# Substitutions in a minibinder against a bacterial four-helix bundle protein

The target was a bacterial four-helix bundle protein.

Target sequence: MRDNPLAEKSYEFALKIVSLYKSVVVDKREYVLSRQLLKSGTSIGANISEANDAISKADFSAKISIAYKESLETKYWLSLLPDSEYMPEEKANQLIIKADELSKIMFSILKKQELENNNFSLIIAN

Starting binder sequence: MDFFDLLQKVVDFKGKDDFTEEQKEEIKEDAKEVAKKIKKKHPSKAKQIDKALKRFEKAVDDNESLEKIIDAALDLGLLNL

Co-folded model of the target and the binder:
Amino acid sequence: MRDNPLAEKSYEFALKIVSLYKSVVVDKREYVLSRQLLKSGTSIGANISEANDAISKADFSAKISIAYKESLETKYWLSLLPDSEYMPEEKANQLIIKADELSKIMFSILKKQELENNNFSLIIAN
Amino acid sequence: MDFFDLLQKVVDFKGKDDFTEEQKEEIKEDAKEVAKKIKKKHPSKAKQIDKALKRFEKAVDDNESLEKIIDAALDLGLLNL
Repeated sequence: MRDNPLAEKSYEFALKIVSLYKSVVVDKREYVLSRQLLKSGTSIGANISEANDAISKADFSAKISIAYKESLETKYWLSLLPDSEYMPEEKANQLIIKADELSKIMFSILKKQELENNNFSLIIAN
Repeated sequence: MDFFDLLQKVVDFKGKDDFTEEQKEEIKEDAKEVAKKIKKKHPSKAKQIDKALKRFEKAVDDNESLEKIIDAALDLGLLNL
């Protein structure tokens, strides 16, 4: 299968995060929070890409778990930046919605993997 | 080529897969160009810029995680402030 919607969506999201980072730095000269946003937002797709090359089910689940945690951190930063007036709330909310879509897909994958392995439900630290 | 163009290219290449050897050379050449421009504007920071460039090049050569490569790129690019 060449088609991987999660990888495509997370890559497109990463490009939007880079664009947002540029605007926050250039327009608002904010470098601390935007750095954290850039790192977490681009790490989602990077870990999903690594999961596609996983050698085992355990390795795959580990990579998706990291990507999931990065999506939660990204939503946190996207909530914080508008409160500090570093970006319009509408733009941040658009990206929160996309990050949440990624989070939901990854959570479903992790839950399915847990059930197929006959393990109890994985408790993901939030 | 500016710092944001470099950052975009890092995400474009590494966001999909590990760097190929060709991509490593392209990214390192672009980073040298960025560093050269920053040194022209901030000659007093030349040693800091060279150190940041060397760290970035090592992270690229080693195919470190995207987070670490972006961190190294940021350490370089923000010296332009």

Every structure and effect described here was predicted by computation, and none rests on a binding measurement.

## Phe4Glu/Asp12His/Leu81Phe

The starting binder served as the first template, the design from which mutants were made and against which they were compared. Its Phe4, in helix 1, packed against target Tyr21, Lys22, Val25 and Val26, its Asp12 hydrogen-bonded to target Tyr11, and its terminal Leu81 lay against target Tyr31.

Together, the substitutions were predicted to destabilize the complex severely, and no reliable binding mode emerged. Placing a carboxylate on a largely nonpolar patch was a plausible cause, although the three effects could not be separated.

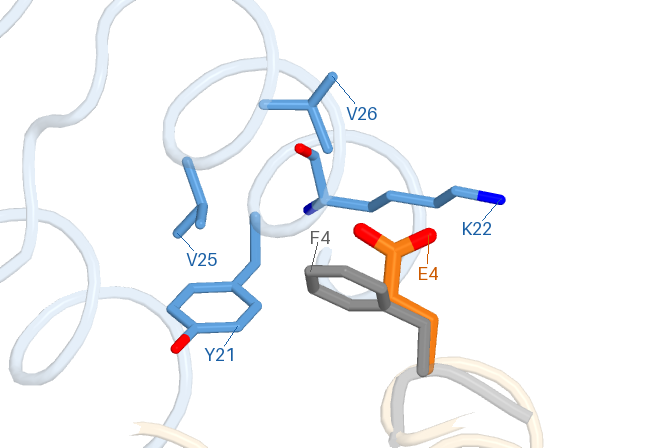
Phe4Glu overlaid on the template's pose, with the old side chain in gray, the new one in orange, and target Tyr21, Lys22, Val25 and Val26 in blue. Dashes in these pictures mark polar contacts in a single prediction; the text follows the consensus of the predictions, so the two can differ.

## Phe4Thr/Gln8Asp/Ile70Leu

Besides Phe4, this mutant replaced binder Gln8, which grazed target Leu15 and Val18, and Ile70, which extended from binder helix 4 onto target Leu38 and Thr42.

The combination was predicted to be tolerated, without advantage, and the template was kept. The binder adopted a different pose, however: its Asp8 formed a salt bridge with target Arg35, its Thr4 brushed the same arginine, and its Leu70 met target Val25. The new ion pair may have offset the lost aromatic ring, so the result said little about these substitutions in the original pose.

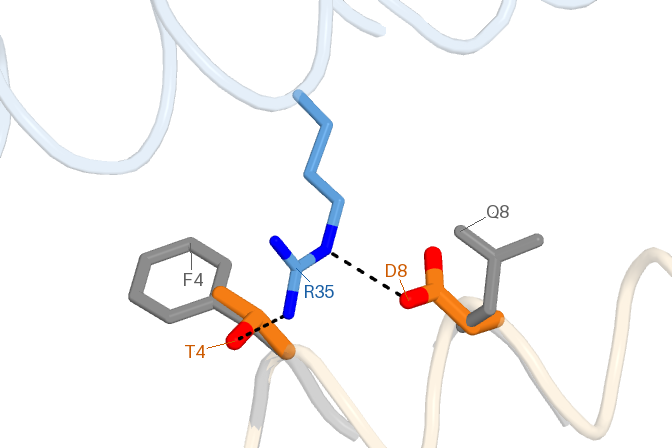
Phe4Thr and Gln8Asp beside target Arg35, with the template overlaid on the mutant's pose.

## Leu7Lys/Asp12Leu

Binder Leu7, one helical turn from Phe4, rested against target Tyr21 and Leu38, while binder Asp12 supplied the hydrogen bond to target Tyr11.

Replacing both was predicted to be highly damaging, and the mutant could not be placed with confidence. The likelier culprit was Lys7, whose charged group would be costly to strip of water between two hydrophobic side chains.

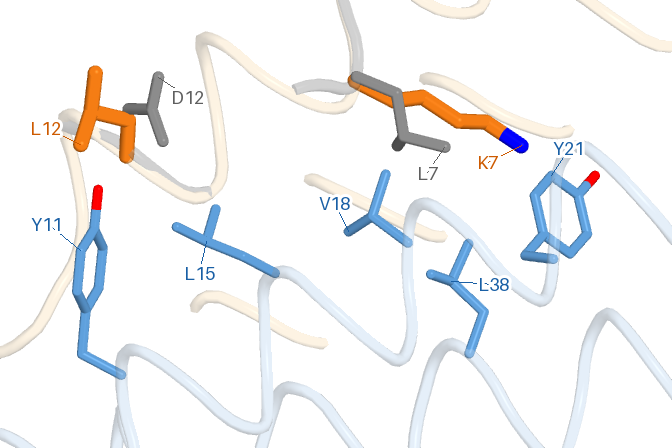
Leu7Lys and Asp12Leu overlaid on the template's pose, with target Tyr11, Leu15, Val18, Tyr21 and Leu38.

## Phe4Gln

A single substitution put a neutral amide in place of the binder ring that covered target Tyr21, Lys22, Val25 and Val26.

Glutamine was predicted to destabilize the complex, leaving its geometry uncertain. Removing Phe4 was therefore costly even without adding a charge, probably because a flexible polar chain could not match the ring's broad nonpolar surface.

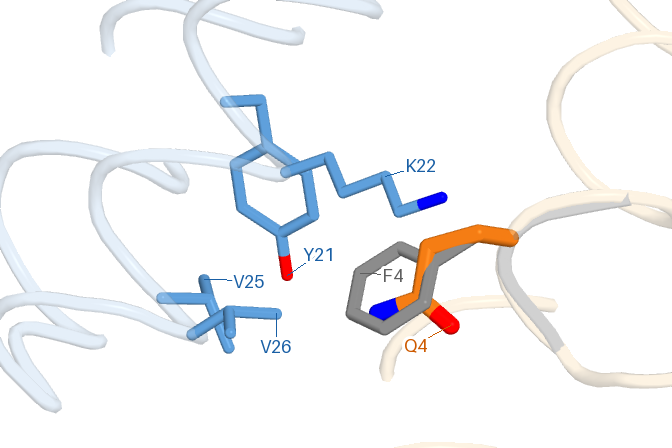
Phe4Gln overlaid on the template's pose, with target Tyr21, Lys22, Val25 and Val26.

## Asp12Glu

Binder Asp12, the hydrogen-bond partner of target Tyr11, was lengthened by one methylene group while keeping its charge.

This substitution was predicted to stabilize the complex, and the mutant became the template. Glu12 gave up the hydrogen bond and only skimmed target Tyr11 and Leu15, while neighboring binder Val11 gained contact with target Ala14. Glutamate suits a helix better than aspartate does, so the benefit may have come from a better-formed helix 1.

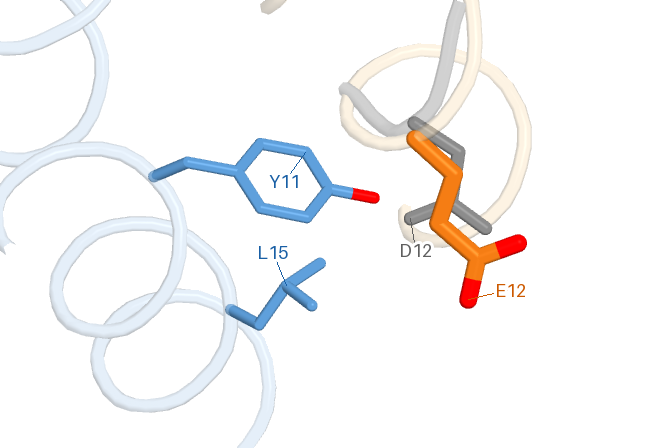
Asp12Glu with target Tyr11 and Leu15.

## Glu12Arg/Asp17Leu/Leu66Gln

In the new template, Glu12 lay at the fringe of target Tyr11 and Leu15. The binder loop residue Asp17 sat near the like charge of target Asp53, and Leu66, in binder helix 4, covered target Thr42 and Ala46.

The triple mutant was predicted to be advantageous and was carried forward as the template. Arg12 lay against target Tyr11, Leu17 made no lasting target contact, and Gln66 hydrogen-bonded to the backbone of target Thr42 while still touching Ala46. Binder Val11 lost contact with target Ala14 and Val18. Relief of the repulsion from Asp53 was a reasonable explanation, but this mutant isolated no single cause.

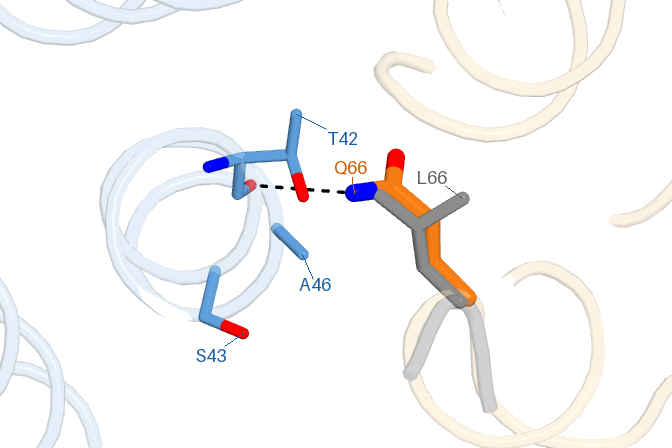
Leu66Gln with target Thr42, Ser43 and Ala46.

## Arg12Glu

Binder Arg12, which leaned on target Tyr11, was returned to glutamate with nothing else altered.

The charge reversal was predicted to be neutral, and the template retained arginine. Glu12 again made only glancing contact with target Tyr11 and Leu15, and a backbone hydrogen bond between binder Lys16 and target Ser49 disappeared. Charge at position 12 thus seemed unimportant, suggesting that the preceding gain arose at position 17, position 66 or both.

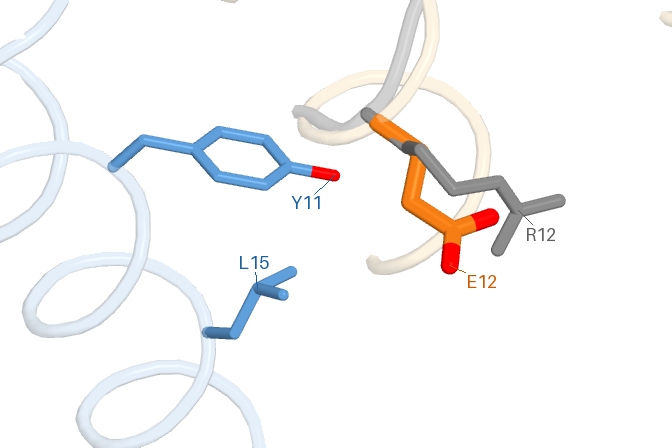
Arg12Glu with target Tyr11 and Leu15.

## Leu7Glu/Gln66Asn

An acid replaced binder Leu7 beside target Tyr21 and Leu38, and binder Gln66, which reached the backbone of target Thr42, was shortened.

Strong destabilization was predicted, with no dependable pose. Asparagine may have been too short to keep the hydrogen bond. However, both signs of charge at position 7 had now accompanied large losses, which pointed to a need for a nonpolar side chain there.

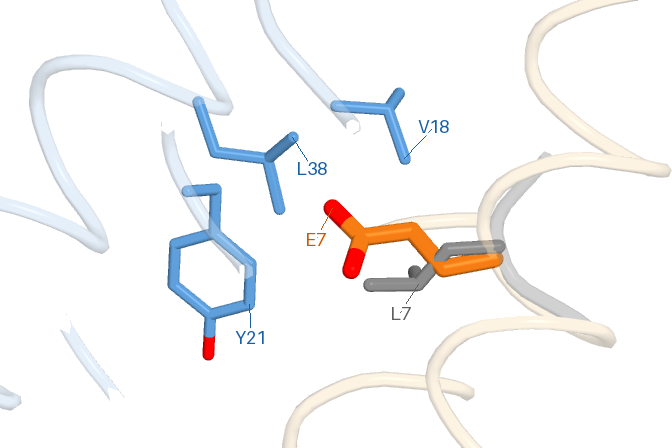
Leu7Glu overlaid on the template's pose, with target Val18, Tyr21 and Leu38.

## Phe4Ser/Val11Ile/Ile70Leu

Three hydrophobic binder residues changed: Phe4 on the patch around target Val25, Val11 against target Leu15 and Thr42, and Ile70 against target Leu38 and Thr42.

The set was predicted to be very damaging. Ser4 kept only target Lys22 from the ring's former partners, Ile11 met target Tyr11 and Thr42, and Leu70 scarcely reached Thr42. Binder Leu7 shifted from target Leu38 to Val18. A new salt bridge from binder Asp2 to target Lys22, and contact between binder Gln8 and target Leu15, apparently could not repay the loss of central hydrophobic packing.

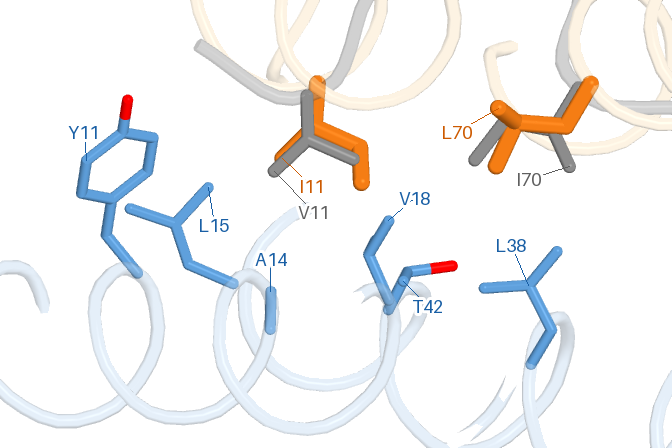
Val11Ile and Ile70Leu with target Tyr11, Ala14, Leu15, Val18, Leu38 and Thr42.

## Asp71Glu/Leu74Glu/Asp75Trp

Along binder helix 4, Asp71 formed salt bridges with target Arg35 and Lys39, and Asp75 also paired with Arg35. Between them, Leu74 nestled against target Tyr21, Arg35 and Leu38.

This mutant was predicted to destabilize the complex greatly, and its placement was unresolved. Despite the basic residues nearby, Glu74 probably put charge where nonpolar packing was needed, while Trp75 removed a partner for Arg35.

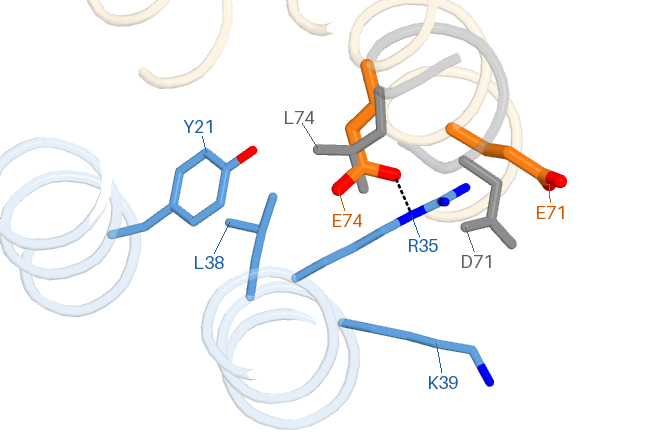
Leu74Glu and Asp71Glu with target Tyr21, Arg35, Leu38 and Lys39.

## Gln66Leu/Ile70Phe

Binder Gln66, in contact with target Thr42 and Ala46, reverted to leucine, and binder Ile70, on target Leu38 and Thr42, became aromatic.

The pair was predicted to be severely damaging and yielded no credible docking geometry. Because earlier templates had accommodated Leu66, suspicion fell on Phe70, whose rigid ring may have been too large to fit between the helices.

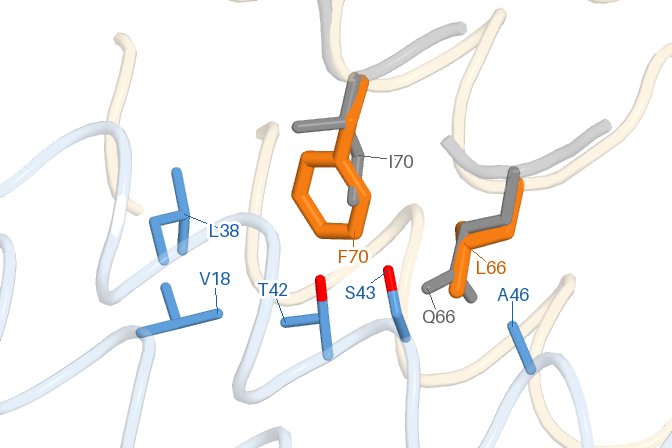
Gln66Leu and Ile70Phe with target Val18, Leu38, Thr42, Ser43 and Ala46.

## Val11Trp/Gly15Gln

Two small residues of binder helix 1 were enlarged. Val11 had fitted against target Leu15 and Thr42, and Gly15 had just reached target Ser49.

A large loss of stability was predicted for the complex, and no well-defined pose remained. Added bulk at either site could have held the helix away from the target.

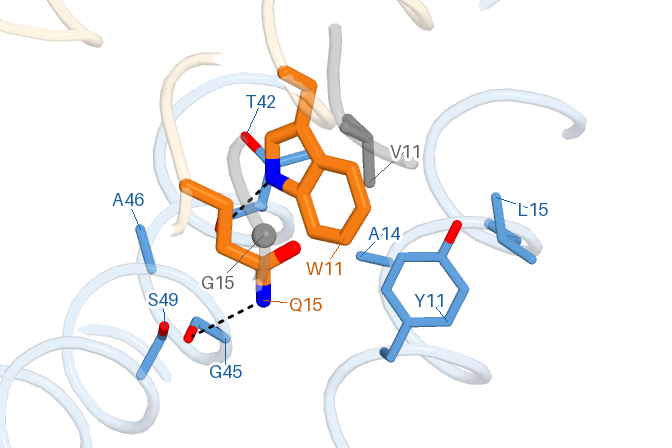
Val11Trp and Gly15Gln with target Tyr11, Ala14, Leu15, Thr42, Gly45, Ala46 and Ser49.

## Phe4Ser/Leu7Glu/Arg12Asp

Binder Phe4 and Leu7 shared target Tyr21 and covered the nonpolar surface around it, while binder Arg12 contacted target Tyr11.

These substitutions were predicted to be strongly destabilizing, with the binder's position left in doubt. Making two neighboring hydrophobic anchors polar was probably sufficient, and the return to aspartate at position 12 may have added to the cost.

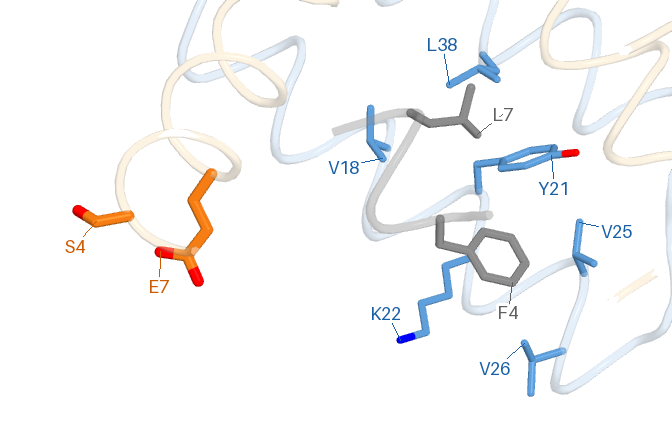
Phe4Ser and Leu7Glu overlaid on the template's pose, with target Val18, Tyr21, Lys22, Val25, Val26 and Leu38.

## Phe3Leu/Lys16Arg/Leu74Ile

In the template, Phe3 lightly touched target Tyr21, Lys16 made a backbone hydrogen bond with target Ser49, and Leu74 met target Tyr21, Arg35 and Leu38.

The mutant was predicted to be tolerated but no better, so it was not carried forward. Leu3 and Arg16 made marginal contacts with target Tyr21 and Ser49, respectively. Ile74 kept target Arg35 and Leu38 but lost Tyr21, and binder Asp71 gained a backbone hydrogen bond with Arg35. Each substitution preserved hydrophobicity or charge, which likely explained the tolerance.

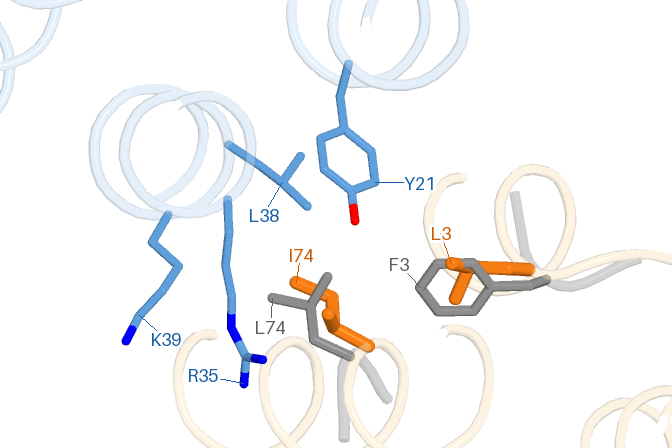
Leu74Ile and Phe3Leu with target Tyr21, Arg35, Leu38 and Lys39.

## Leu17Gly/Gln66Leu

Binder Leu17, which had no steady partner on the target, lost its side chain. Leucine replaced binder Gln66, the residue hydrogen-bonded to the backbone of target Thr42.

This pair was predicted to stabilize the complex and gave the next template. Gly17 lightly contacted target Ser49, Leu66 covered target Thr42 and Ala46, and binder Val11 regained target Ala14 and Val18. Against this, binder Lys16 lost its hydrogen bond with Ser49, and binder Glu67 approached the like-charged target Glu70. Glycine may have let the loop relax and the nonpolar faces settle together, although its share of the gain was not isolated.

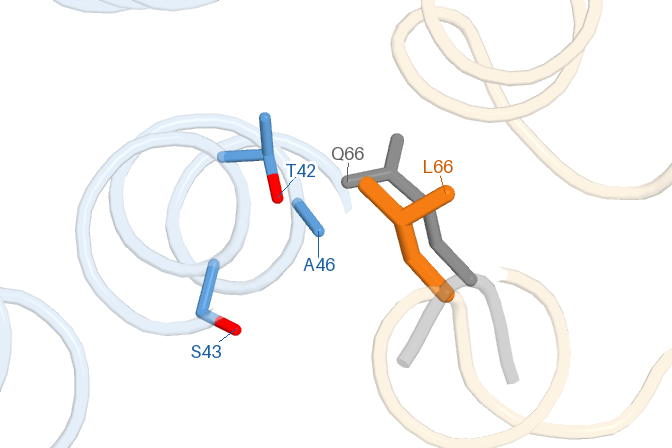
Gln66Leu with target Thr42, Ser43 and Ala46.

## Phe4Thr/Lys16Glu/Asp75Gln

These substitutions altered three separate binder contacts: Phe4 on the patch around target Val25, Lys16 now against target Tyr11, and Asp75 in its salt bridge with target Arg35.

Heavy damage to the complex was predicted, and no pose could be trusted. Losing both the ring and an ion pair was the probable reason. Thr4 had been tolerated earlier only in a different pose, alongside Asp8 and Leu70.

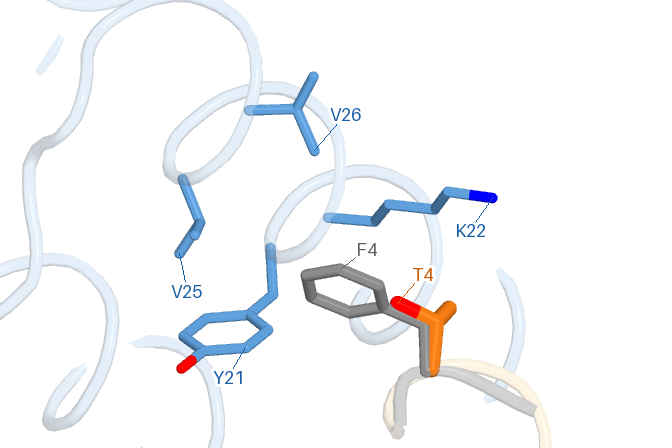
Phe4Thr overlaid on the template's pose, with target Tyr21, Lys22, Val25 and Val26.

## Arg12Asp/Lys16Asn/Leu66Lys

Binder Arg12 and Lys16 both lay against target Tyr11, and binder Leu66 against target Thr42 and Ala46.

The mutant was predicted to destabilize the complex markedly, and the template stood. Asp12 contacted and hydrogen-bonded to target Tyr11, Asn16 only grazed target Ser49, and Lys66 kept Ala46 but not Thr42. Binder Gly15 gained a backbone hydrogen bond with Ser49, while binder Val11 lost target Ala14. The added hydrogen bonds seemingly counted for less than the lost packing and the charge at position 66.

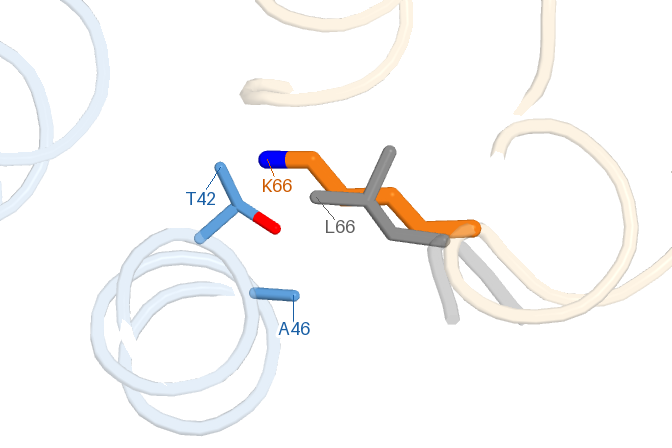
Leu66Lys with target Thr42 and Ala46.

## Asp12Arg/Asp17Gly: the net substitutions

The best design of the series was the template produced by Leu17Gly/Gln66Leu.

Final binder sequence: MDFFDLLQKVVRFKGKGDFTEEQKEEIKEDAKEVAKKIKKKHPSKAKQIDKALKRFEKAVDDNESLEKIIDAALDLGLLNL

It differed from the starting binder only by Asp12Arg/Asp17Gly, yet it was predicted to form a far more stable complex, with a confidently modelled interface.

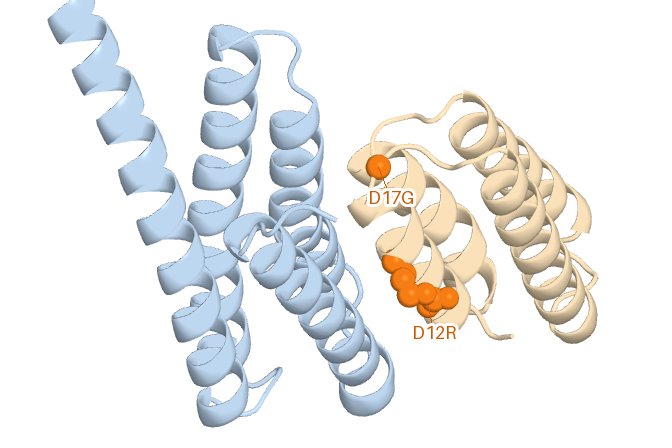
The whole final complex, with the target in pale blue, the binder in pale orange and the side chains that differ from the start as orange spheres.

## What the predictions favored

The predictions favored a hydrophobic face built from binder helices 1 and 4. On helix 1, this meant an aromatic Phe4 over target Tyr21, Lys22, Val25 and Val26, an aliphatic Leu7 against target Tyr21 and Leu38, and a compact Val11 among target Ala14, Leu15, Val18 and Thr42. On helix 4, it meant Ile70 on target Leu38 and Thr42, with leucine or isoleucine at position 74. Position 66 accepted leucine or glutamine, with leucine in the best design.

Around that face, the favored binder kept acidic Glu67, Asp71 and Asp75 opposite the basic patch of target Arg35 and Lys39. Near target Tyr11, binder position 12 did better with glutamate than with aspartate, and arginine served equally well, while position 16 accepted lysine or arginine. The best designs had no charge at binder position 17, where aspartate had faced target Asp53.

The features to avoid were polar residues at binder position 4 in this pose, charges at 7, 66 or 74, added bulk at 11, 15 or 70, and loss of the acid at 75. Apart from position 4, these cautions rested on combined substitutions. Overall, the predictions tended to favor close nonpolar packing over additional hydrogen bonds.